The target was a secreted protein from Pseudonocardiaceae, or possibly one domain of it.

Target sequence: MAGYANRVITTHFPELAEDGEDIYVVFRNPKTQTMSKLEADAVALGPDGTPDRAQASAAVNGLMARLIIGGRLYDARVDGIDEAGNPLDQPLLTFPLTPESAAGLPLEVISAITDNVKSAQNPQ

Starting minibinder sequence: SKEIRKILVDKIKKIIDDNTKNEKLKKFINFLLDEAISELDEYDDSDDDDDDSDDLKEEARYLLAQLKFVYNLFNDGNDEFTELYEKLQEDIDD

This is the structural model for those sequences.
Amino acid sequence: MAGYANRVITTHFPELAEDGEDIYVVFRNPKTQTMSKLEADAVALGPDGTPDRAQASAAVNGLMARLIIGGRLYDARVDGIDEAGNPLDQPLLTFPLTPESAAGLPLEVISAITDNVKSAQNPQ
Amino acid sequence: SKEIRKILVDKIKKIIDDNTKNEKLKKFINFLLDEAISELDEYDDSDDDDDDSDDLKEEARYLLAQLKFVYNLFNDGNDEFTELYEKLQEDIDD
Repeated sequence: MAGYANRVITTHFPELAEDGEDIYVVFRNPKTQTMSKLEADAVALGPDGTPDRAQASAAVNGLMARLIIGGRLYDARVDGIDEAGNPLDQPLLTFPLTPESAAGLPLEVISAITDNVKSAQNPQ
Repeated sequence: SKEIRKILVDKIKKIIDDNTKNEKLKKFINFLLDEAISELDEYDDSDDDDDDSDDLKEEARYLLAQLKFVYNLFNDGNDEFTELYEKLQEDIDD
């Protein structure tokens, strides 16, 4: 196989899984991407040069959606309880993600991707 | 505490400003930080004991996670930024 090593990273979340389930994310290693693929200069700013929070969040979610290529992840925005006090079922996210569906990523998944981006830049 | 938070925020802003060369990206990352701190200030000022106060903290944590992601994606990650970020997250838990 020709190409850069570690072009795709898989991260598992056993702490987020029910017994026997594999919760995981598959994403592109940013170190193997060109800057044009990850260009942040198109990140939206508000009309007066002050970003709108919704536009900022959509831009970040768009970047995340471009990096993530697969996995088994639930939509964390479904977080209520039913009448019996049981947590509502969460639907699986479908791939490819969009900026809208990437808003369903739980904080732990975002943090793990962020940490793997740092680790890929500074190999141990 | 608010004193420790201000010290951490000031240090984080300096690192963002020193290491982010693209002016639009710099403004974007600083915006995420300012919004997160605005949520925490609202939480501290509310000083009530209802469920809405927890939402303010969770929103701040989420904004900070987005900030760290963007910073790490476009800047070479460094241990100082990561250390300060983690201390700020711990301060929010208090």

All structures and effects on binding described here were computed, and none was tested by experiment.

The first design, E59D + N75Y, ranked worse than its parent, the starting sequence. Binder E59, in helix 3, had formed a salt bridge with target R53, whereas the shorter aspartate made no lasting contact. Loop position 75 only grazed target Q121 as either asparagine or tyrosine. Elsewhere, binder N72 lost its hydrogen bond to the backbone of target T114. The effects of the two mutations could not be separated, and neither was kept.

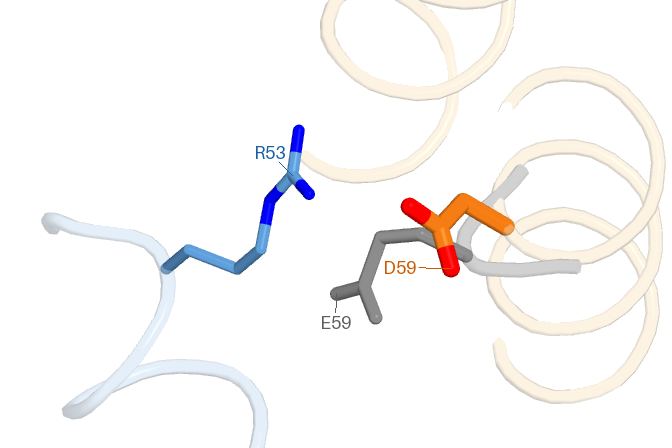
E59D is shown near target R53, with the old side chain in gray, the new one in orange and the target in blue. Each close-up shows one of several predicted models, with close polar atoms joined by dashes; the text follows the consensus of the predictions, so the two can differ.

E39Q, in binder helix 2, was predicted to be neutral. The glutamate had lain against target R53 and formed a salt bridge with it, while the uncharged glutamine hardly reached it. Binder E35 and E59 also paired with this arginine in the parent, which may have made one acidic partner dispensable. The parent was retained.

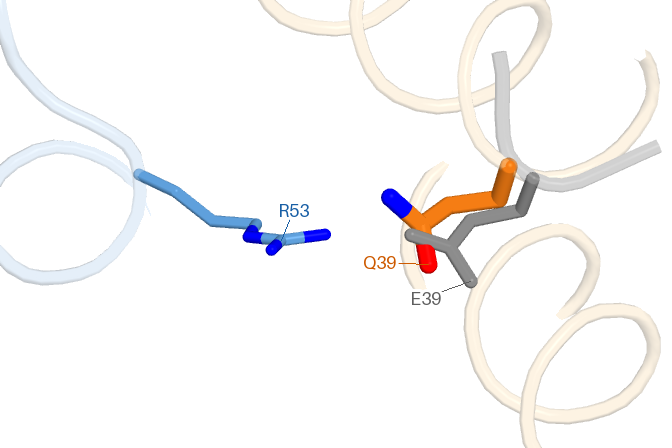
Binder mutation E39Q is shown beside target R53.

The design carrying K24V + F69Y scored far below the parent and was discarded. Binder K24, in helix 2, had rested on target L45, and F69, in helix 3, had sat among target V60, L63, M64, L67 and I113. The mutant could not be placed reliably on the target, so its contacts were unknown. Burying a tyrosine hydroxyl among nonpolar side chains is usually costly and offered a plausible explanation, although K24V may have contributed.

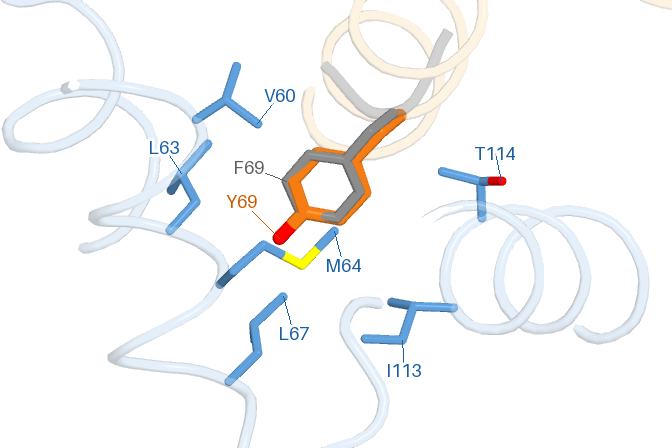
F69Y is shown with target V60, L63, M64, L67, I113 and T114.

F28L, in helix 2, was predicted to improve binding. The phenylalanine had contacted target V43, A56, A59 and V60, and leucine kept all of these except V43. Target V60 also gained a contact with binder L32 and lost one with binder F69. The smaller, still hydrophobic side chain may have let helix 2 settle more comfortably against the small residues of this target helix. This design became the parent.

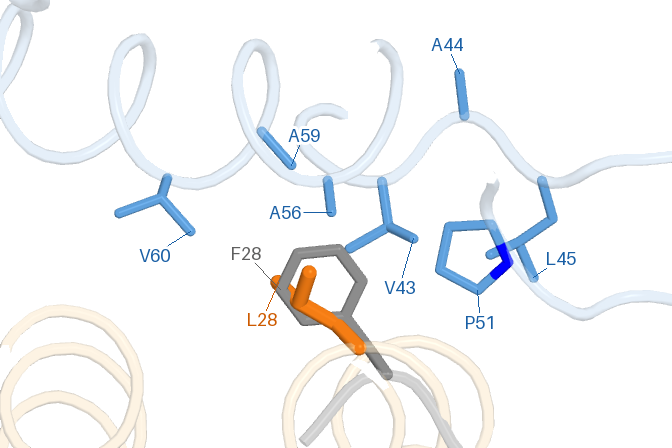
F28L is shown among target residues including V43, A56, A59 and V60.

With K24R, the ranking stayed about the same. In the new parent, the lysine lay against target V43, and the arginine lay against target L45 instead. Both side chains carry a positive charge on a long aliphatic stem, and either apparently suited this target loop. Lysine was kept.

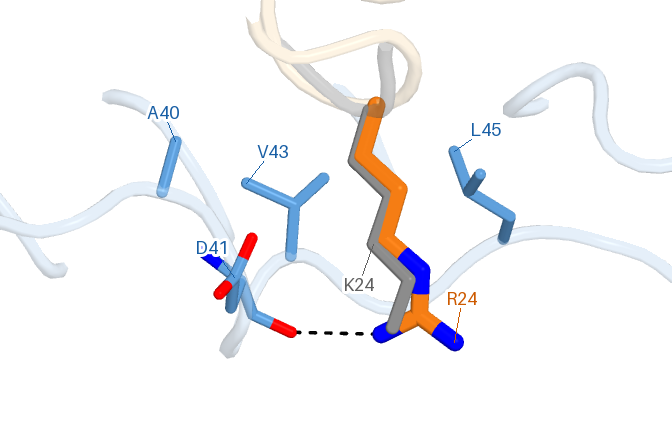
K24R is shown with target A40, D41, V43 and L45.

The combination K26R + Q66G + G77P scored above the parent. Binder G77, in a loop, had only skimmed target Q121 and N122, whereas proline packed against both. Q66G, in helix 3, gave up most of a contact with target V60, and position 26, in helix 2, had no persistent contact before or after. Binder R61 also gained a contact with target L107. Proline may have helped by adding surface and stiffening the loop, but no design isolated it. All three mutations were carried forward.

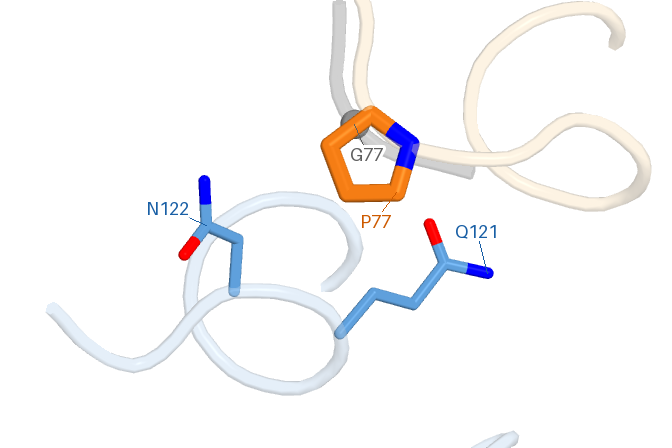
G77P is shown next to target Q121 and N122.

A65W, in helix 3, was predicted to be strongly deleterious and was dropped. The alanine had been just within reach of target L107, I110 and T114. Tryptophan packed against L107, but binder R61 lost its contact there, and binder Y62 and N72 lost their hydrogen bonds to the backbone of target L105 and T114, respectively. The indole ring was probably too large for the space, disturbing the fit along several turns of the helix.

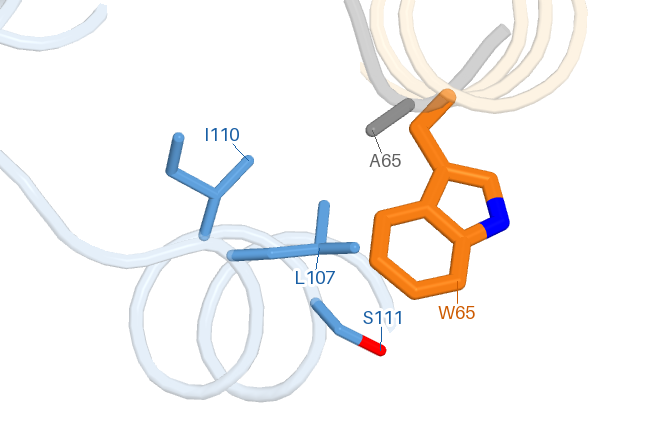
A65W is shown with target L107, I110 and S111.

N22S + Y62E + E86D ranked level with the parent and was not adopted. In the binder loop before helix 2, serine replaced the packing of N22 against target E39 with a hydrogen bond. In helix 3, Y62 had touched target L107 and I110 and hydrogen-bonded to the backbone of L105, and glutamate kept only the L107 contact. Position 86, in helix 4, stayed out of the interface. Either each effect was small, or a gain offset a loss.

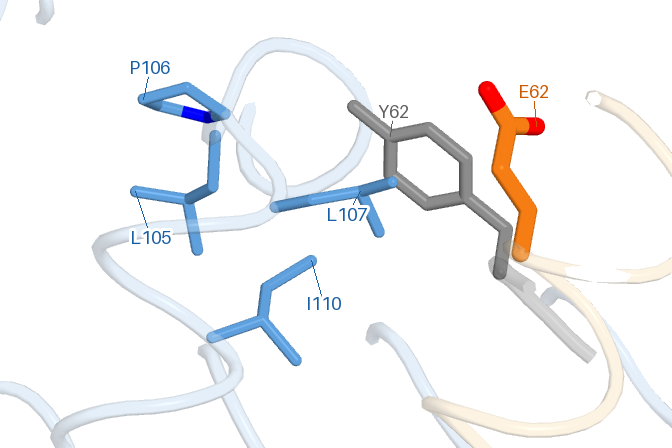
Y62E is shown with target L105, P106, L107 and I110.

The L25N design was predicted to bind more weakly than the parent. This helix 2 leucine had packed against target E39, whereas asparagine only brushed target E39 and V43. Binder K27 gained a hydrogen bond to the backbone of target D48, but binder Y62 lost its bond to target L105. Even a glutamate offers nonpolar surface along its stem, and leucine probably covered it better than a polar amide could. Leucine stayed.

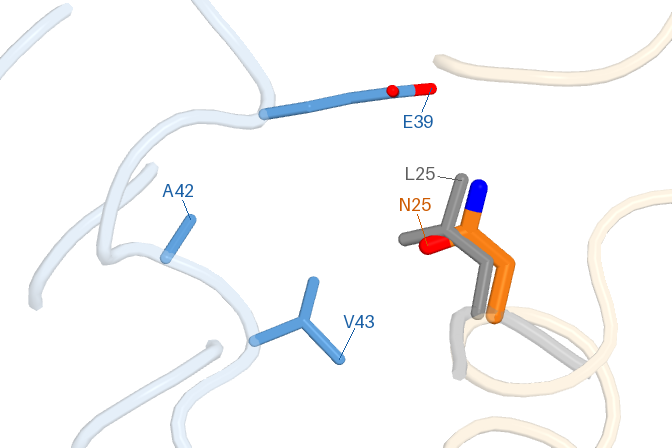
L25N is shown near target E39, A42 and V43.

R61N + F69Y + L73A, all in helix 3, ranked far worse and was set aside. In the parent, R61 had contacted target L107, F69 had occupied the hydrophobic patch around target L63, M64, L67 and I113, and L73 had met target P30, M35 and L63. Modeling gave no dependable arrangement for the mutant complex. This had now happened with both designs containing F69Y, which cast suspicion on the hydroxyl, although trimming L73 could also have removed important packing.

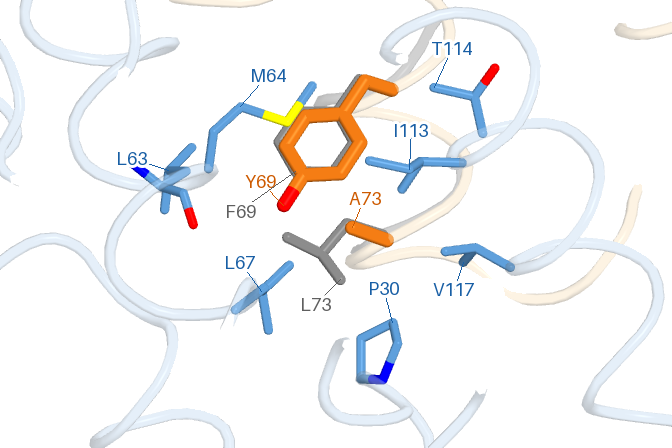
F69Y + L73A is shown with target P30, L63, M64, L67, I113, T114 and V117.

For E59Q, the prediction was essentially no change in binding. The salt bridge from binder E59 to target R53 became a hydrogen bond. Glutamine has the reach of glutamate and can accept a hydrogen bond from arginine, so the charge at this position appeared unnecessary. The parent remained as it was.

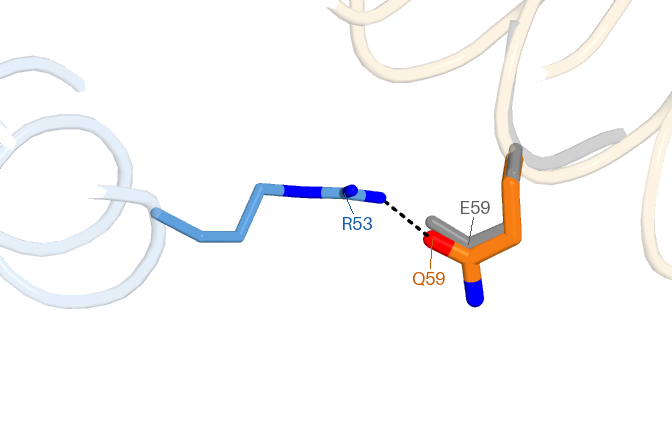
E59Q is shown beside target R53.

Together, L73V + F74N were predicted to impair binding, and neither was retained. Valine at binder position 73 still touched target P30 and L63 and exchanged M35 for L67. Its helix 3 neighbor F74 had covered target L38, E39 and L63, where asparagine made only glancing contact. Binder L25 and F69 also lost contacts with target E39 and T114, respectively. Loss of the aromatic ring seemed the likelier cause, but the valine could not be excluded.

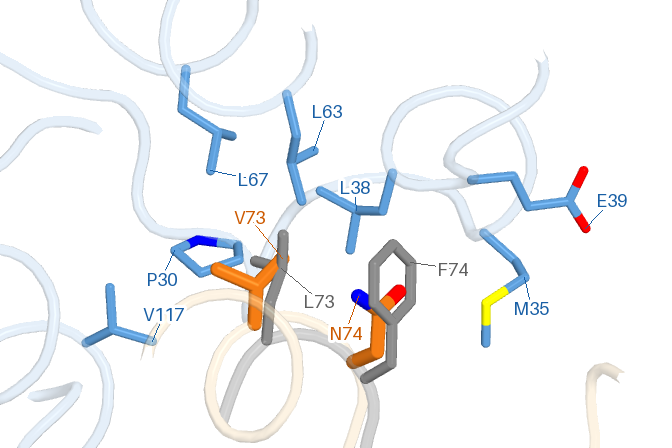
L73V + F74N is shown with target P30, M35, L38, E39, L63, L67 and V117.

K24G + F74V scored below the parent and was not pursued. Glycine removed nearly all the packing of binder K24 against target V43 and L45. Valine at position 74 touched target M35 in place of L38, E39 and L63, while binder L73 picked up target L38. Both a polar and a small nonpolar replacement for F74 had thus accompanied a lower rank. This suggested a need for a large side chain, though neither was tested alone, and glycine may also have destabilized helix 2.

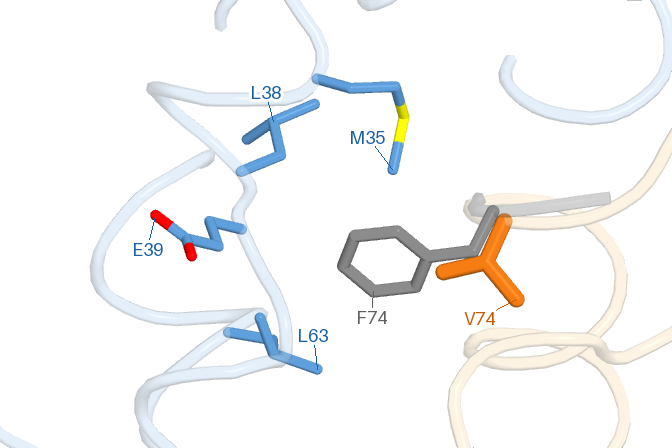
F74V is shown with target M35, L38, E39 and L63.

The pair E39V + Y71F was predicted to be neutral, leaving the parent in place. Valine abolished the salt bridge between binder E39 and target R53, and position 71, in helix 3, did not engage the target with either ring. As with E39Q, this particular salt bridge appeared to contribute little.

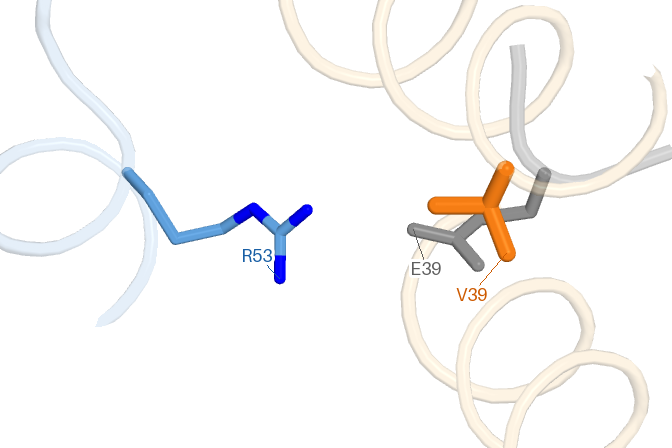
Binder mutation E39V is shown near target R53.

A design with F31H + E39Y + R61F was predicted to bind much more weakly and was rejected. Binder F31, in helix 2, had lain across target P51, D52, R53 and A56. Histidine lost the R53 contact but added a hydrogen bond to the D52 backbone. Tyrosine at binder position 39 replaced a salt bridge to R53 with packing, and phenylalanine at 61 scarcely met target L107. Binder N72 also lost its hydrogen bond to target T114. Because position 39 had tolerated other residues, F31H and R61F were the stronger suspects, although a bulky tyrosine there might have behaved differently.

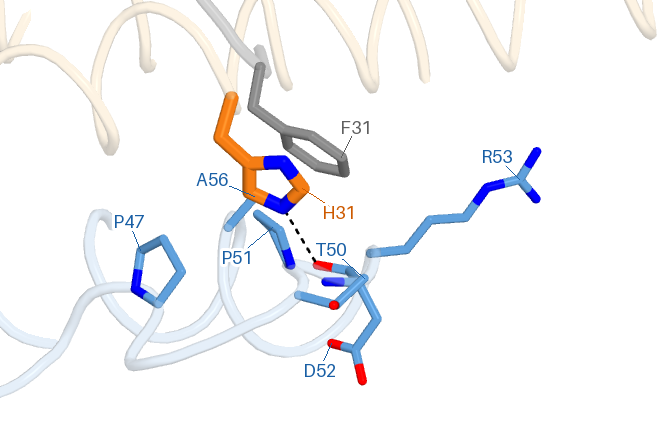
F31H is shown with target P47, T50, P51, D52, R53 and A56.

E39D + K68Y + F69D scored far below the parent and went no further. Aspartate at binder position 39 preserved the salt bridge to target R53. In helix 3, K68 had packed against target T114 and paired with D115, whereas tyrosine hydrogen-bonded to target K118. Aspartate at 69 left target L63, M64, L67 and I113, instead touching I110 and hydrogen-bonding to T114. A small charged group is a poor substitute for a ring in a hydrophobic patch, so F69D probably accounted for much of the decline, with the share of K68Y unresolved.

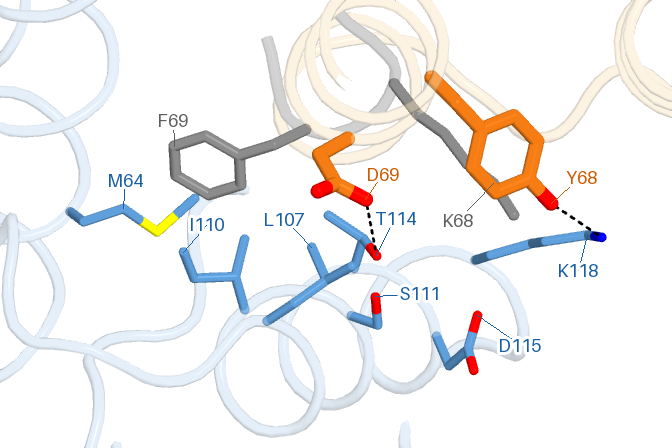
K68Y + F69D is shown among target residues including M64, I110, T114, D115 and K118.

N22S + L67A was predicted to be beneficial and became the new parent. Serine again formed a hydrogen bond to target E39, against which the asparagine had only packed. Binder position 67, in helix 3, made no sustained target contact as leucine or alanine. Elsewhere, binder K24 gained a hydrogen bond to the backbone of target V43, and binder L32 and L73 gained packing against target A56 and V117, respectively. N22S had earlier been part of a neutral design, so the benefit could have come from the serine, an indirect effect of L67A, or both.

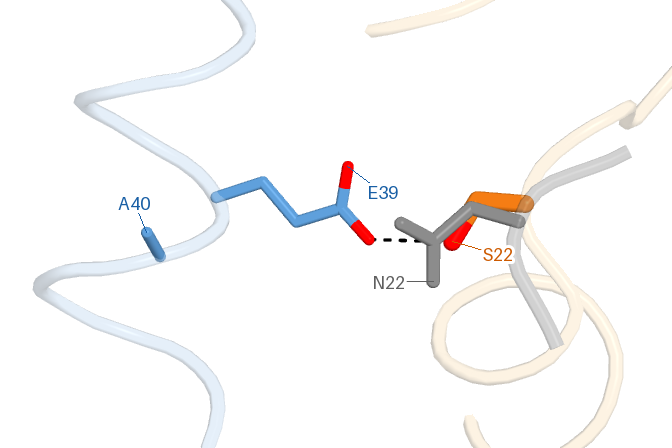
N22S is shown beside target E39 and A40.

The helix 3 mutations Y62Q + L63R + G66F ranked worse than this parent and were not kept. Glutamine lost the packing of Y62 against target L107 and I110, along with its hydrogen bond to the target backbone. Binder L63 had rested against target R53, and arginine brought a like charge close to it. Phenylalanine at 66 reached target V60 and I110, but binder L32 lost its contact with V60. Repulsion and lost packing may have outweighed any value of the new ring, or the ring itself may have crowded the interface.

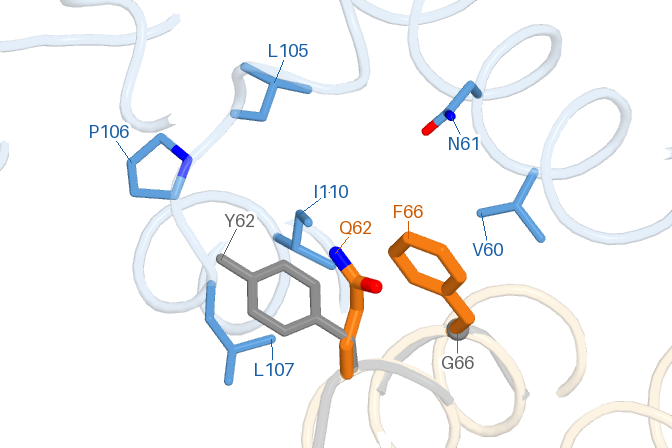
Y62Q + G66F is shown with target V60, N61, L105, P106, L107 and I110.

E59D on its own ranked about the same as the parent, which was retained. The shorter side chain gave up the salt bridge and made only marginal contact with target R53. Like E59Q, it suggested that this charge pair was dispensable. It also pointed to N75Y, or the combination, as the source of the first design's decline, although the parent had changed in between.

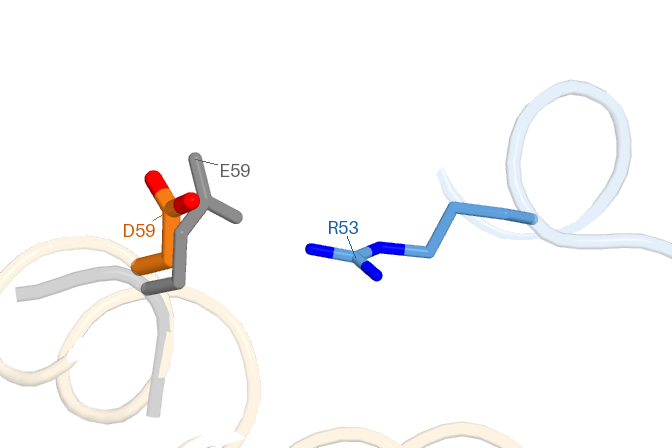
The single mutation E59D is shown with target R53.

The best design overall carried N22S + K26R + F28L + Q66G + L67A + G77P. It ranked far better than the starting minibinder, and its interface was modeled with confidence.

Final sequence: SKEIRKILVDKIKKIIDDNTKSEKLRKLINFLLDEAISELDEYDDSDDDDDDSDDLKEEARYLLAGAKFVYNLFNDPNDEFTELYEKLQEDIDD

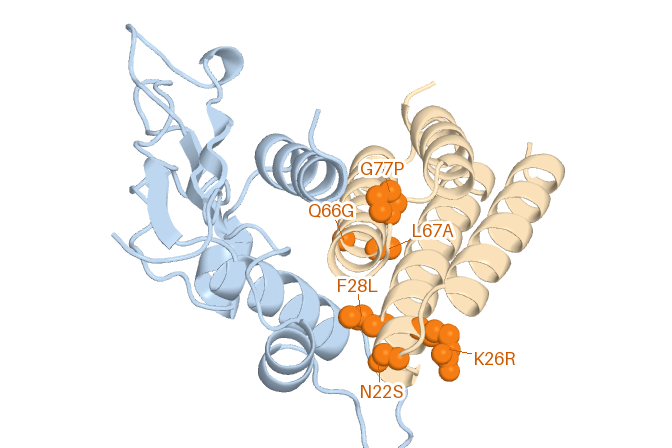
The final complex is shown with the target in pale blue, the binder in pale orange and the side chains that differ from the start as orange spheres.

The predictions favored a binder that laid hydrophobic side chains from helices 2 and 3 against the target. On helix 3, they favored phenylalanine at 69 for the patch around target L63, M64, L67 and I113, and large nonpolar residues at 73 and 74 for the surface around target M35 and L63. On helix 2, they favored leucine at 25 against target E39, leucines at 28 and 32 around target A56, and phenylalanine at 31 beside target P51 to R53. Of these preferences, only those at 25 and 28 rested on single mutations.

Around this core, the best design used S22 to hydrogen-bond to target E39 and P77 to pack against target Q121. It also kept binder K24 on the target loop at V43 and L45, R61 and Y62 on target L107, and K68 and N72 on target T114. The salt bridges from binder positions 39 and 59 to target R53 could each be given up at little predicted cost. The predictions disfavored tryptophan at 65 and asparagine at 25. Less directly, through combined mutations, they also disfavored a hydroxyl or charge at 69, smaller side chains at 73 and 74, and a positive charge next to target R53.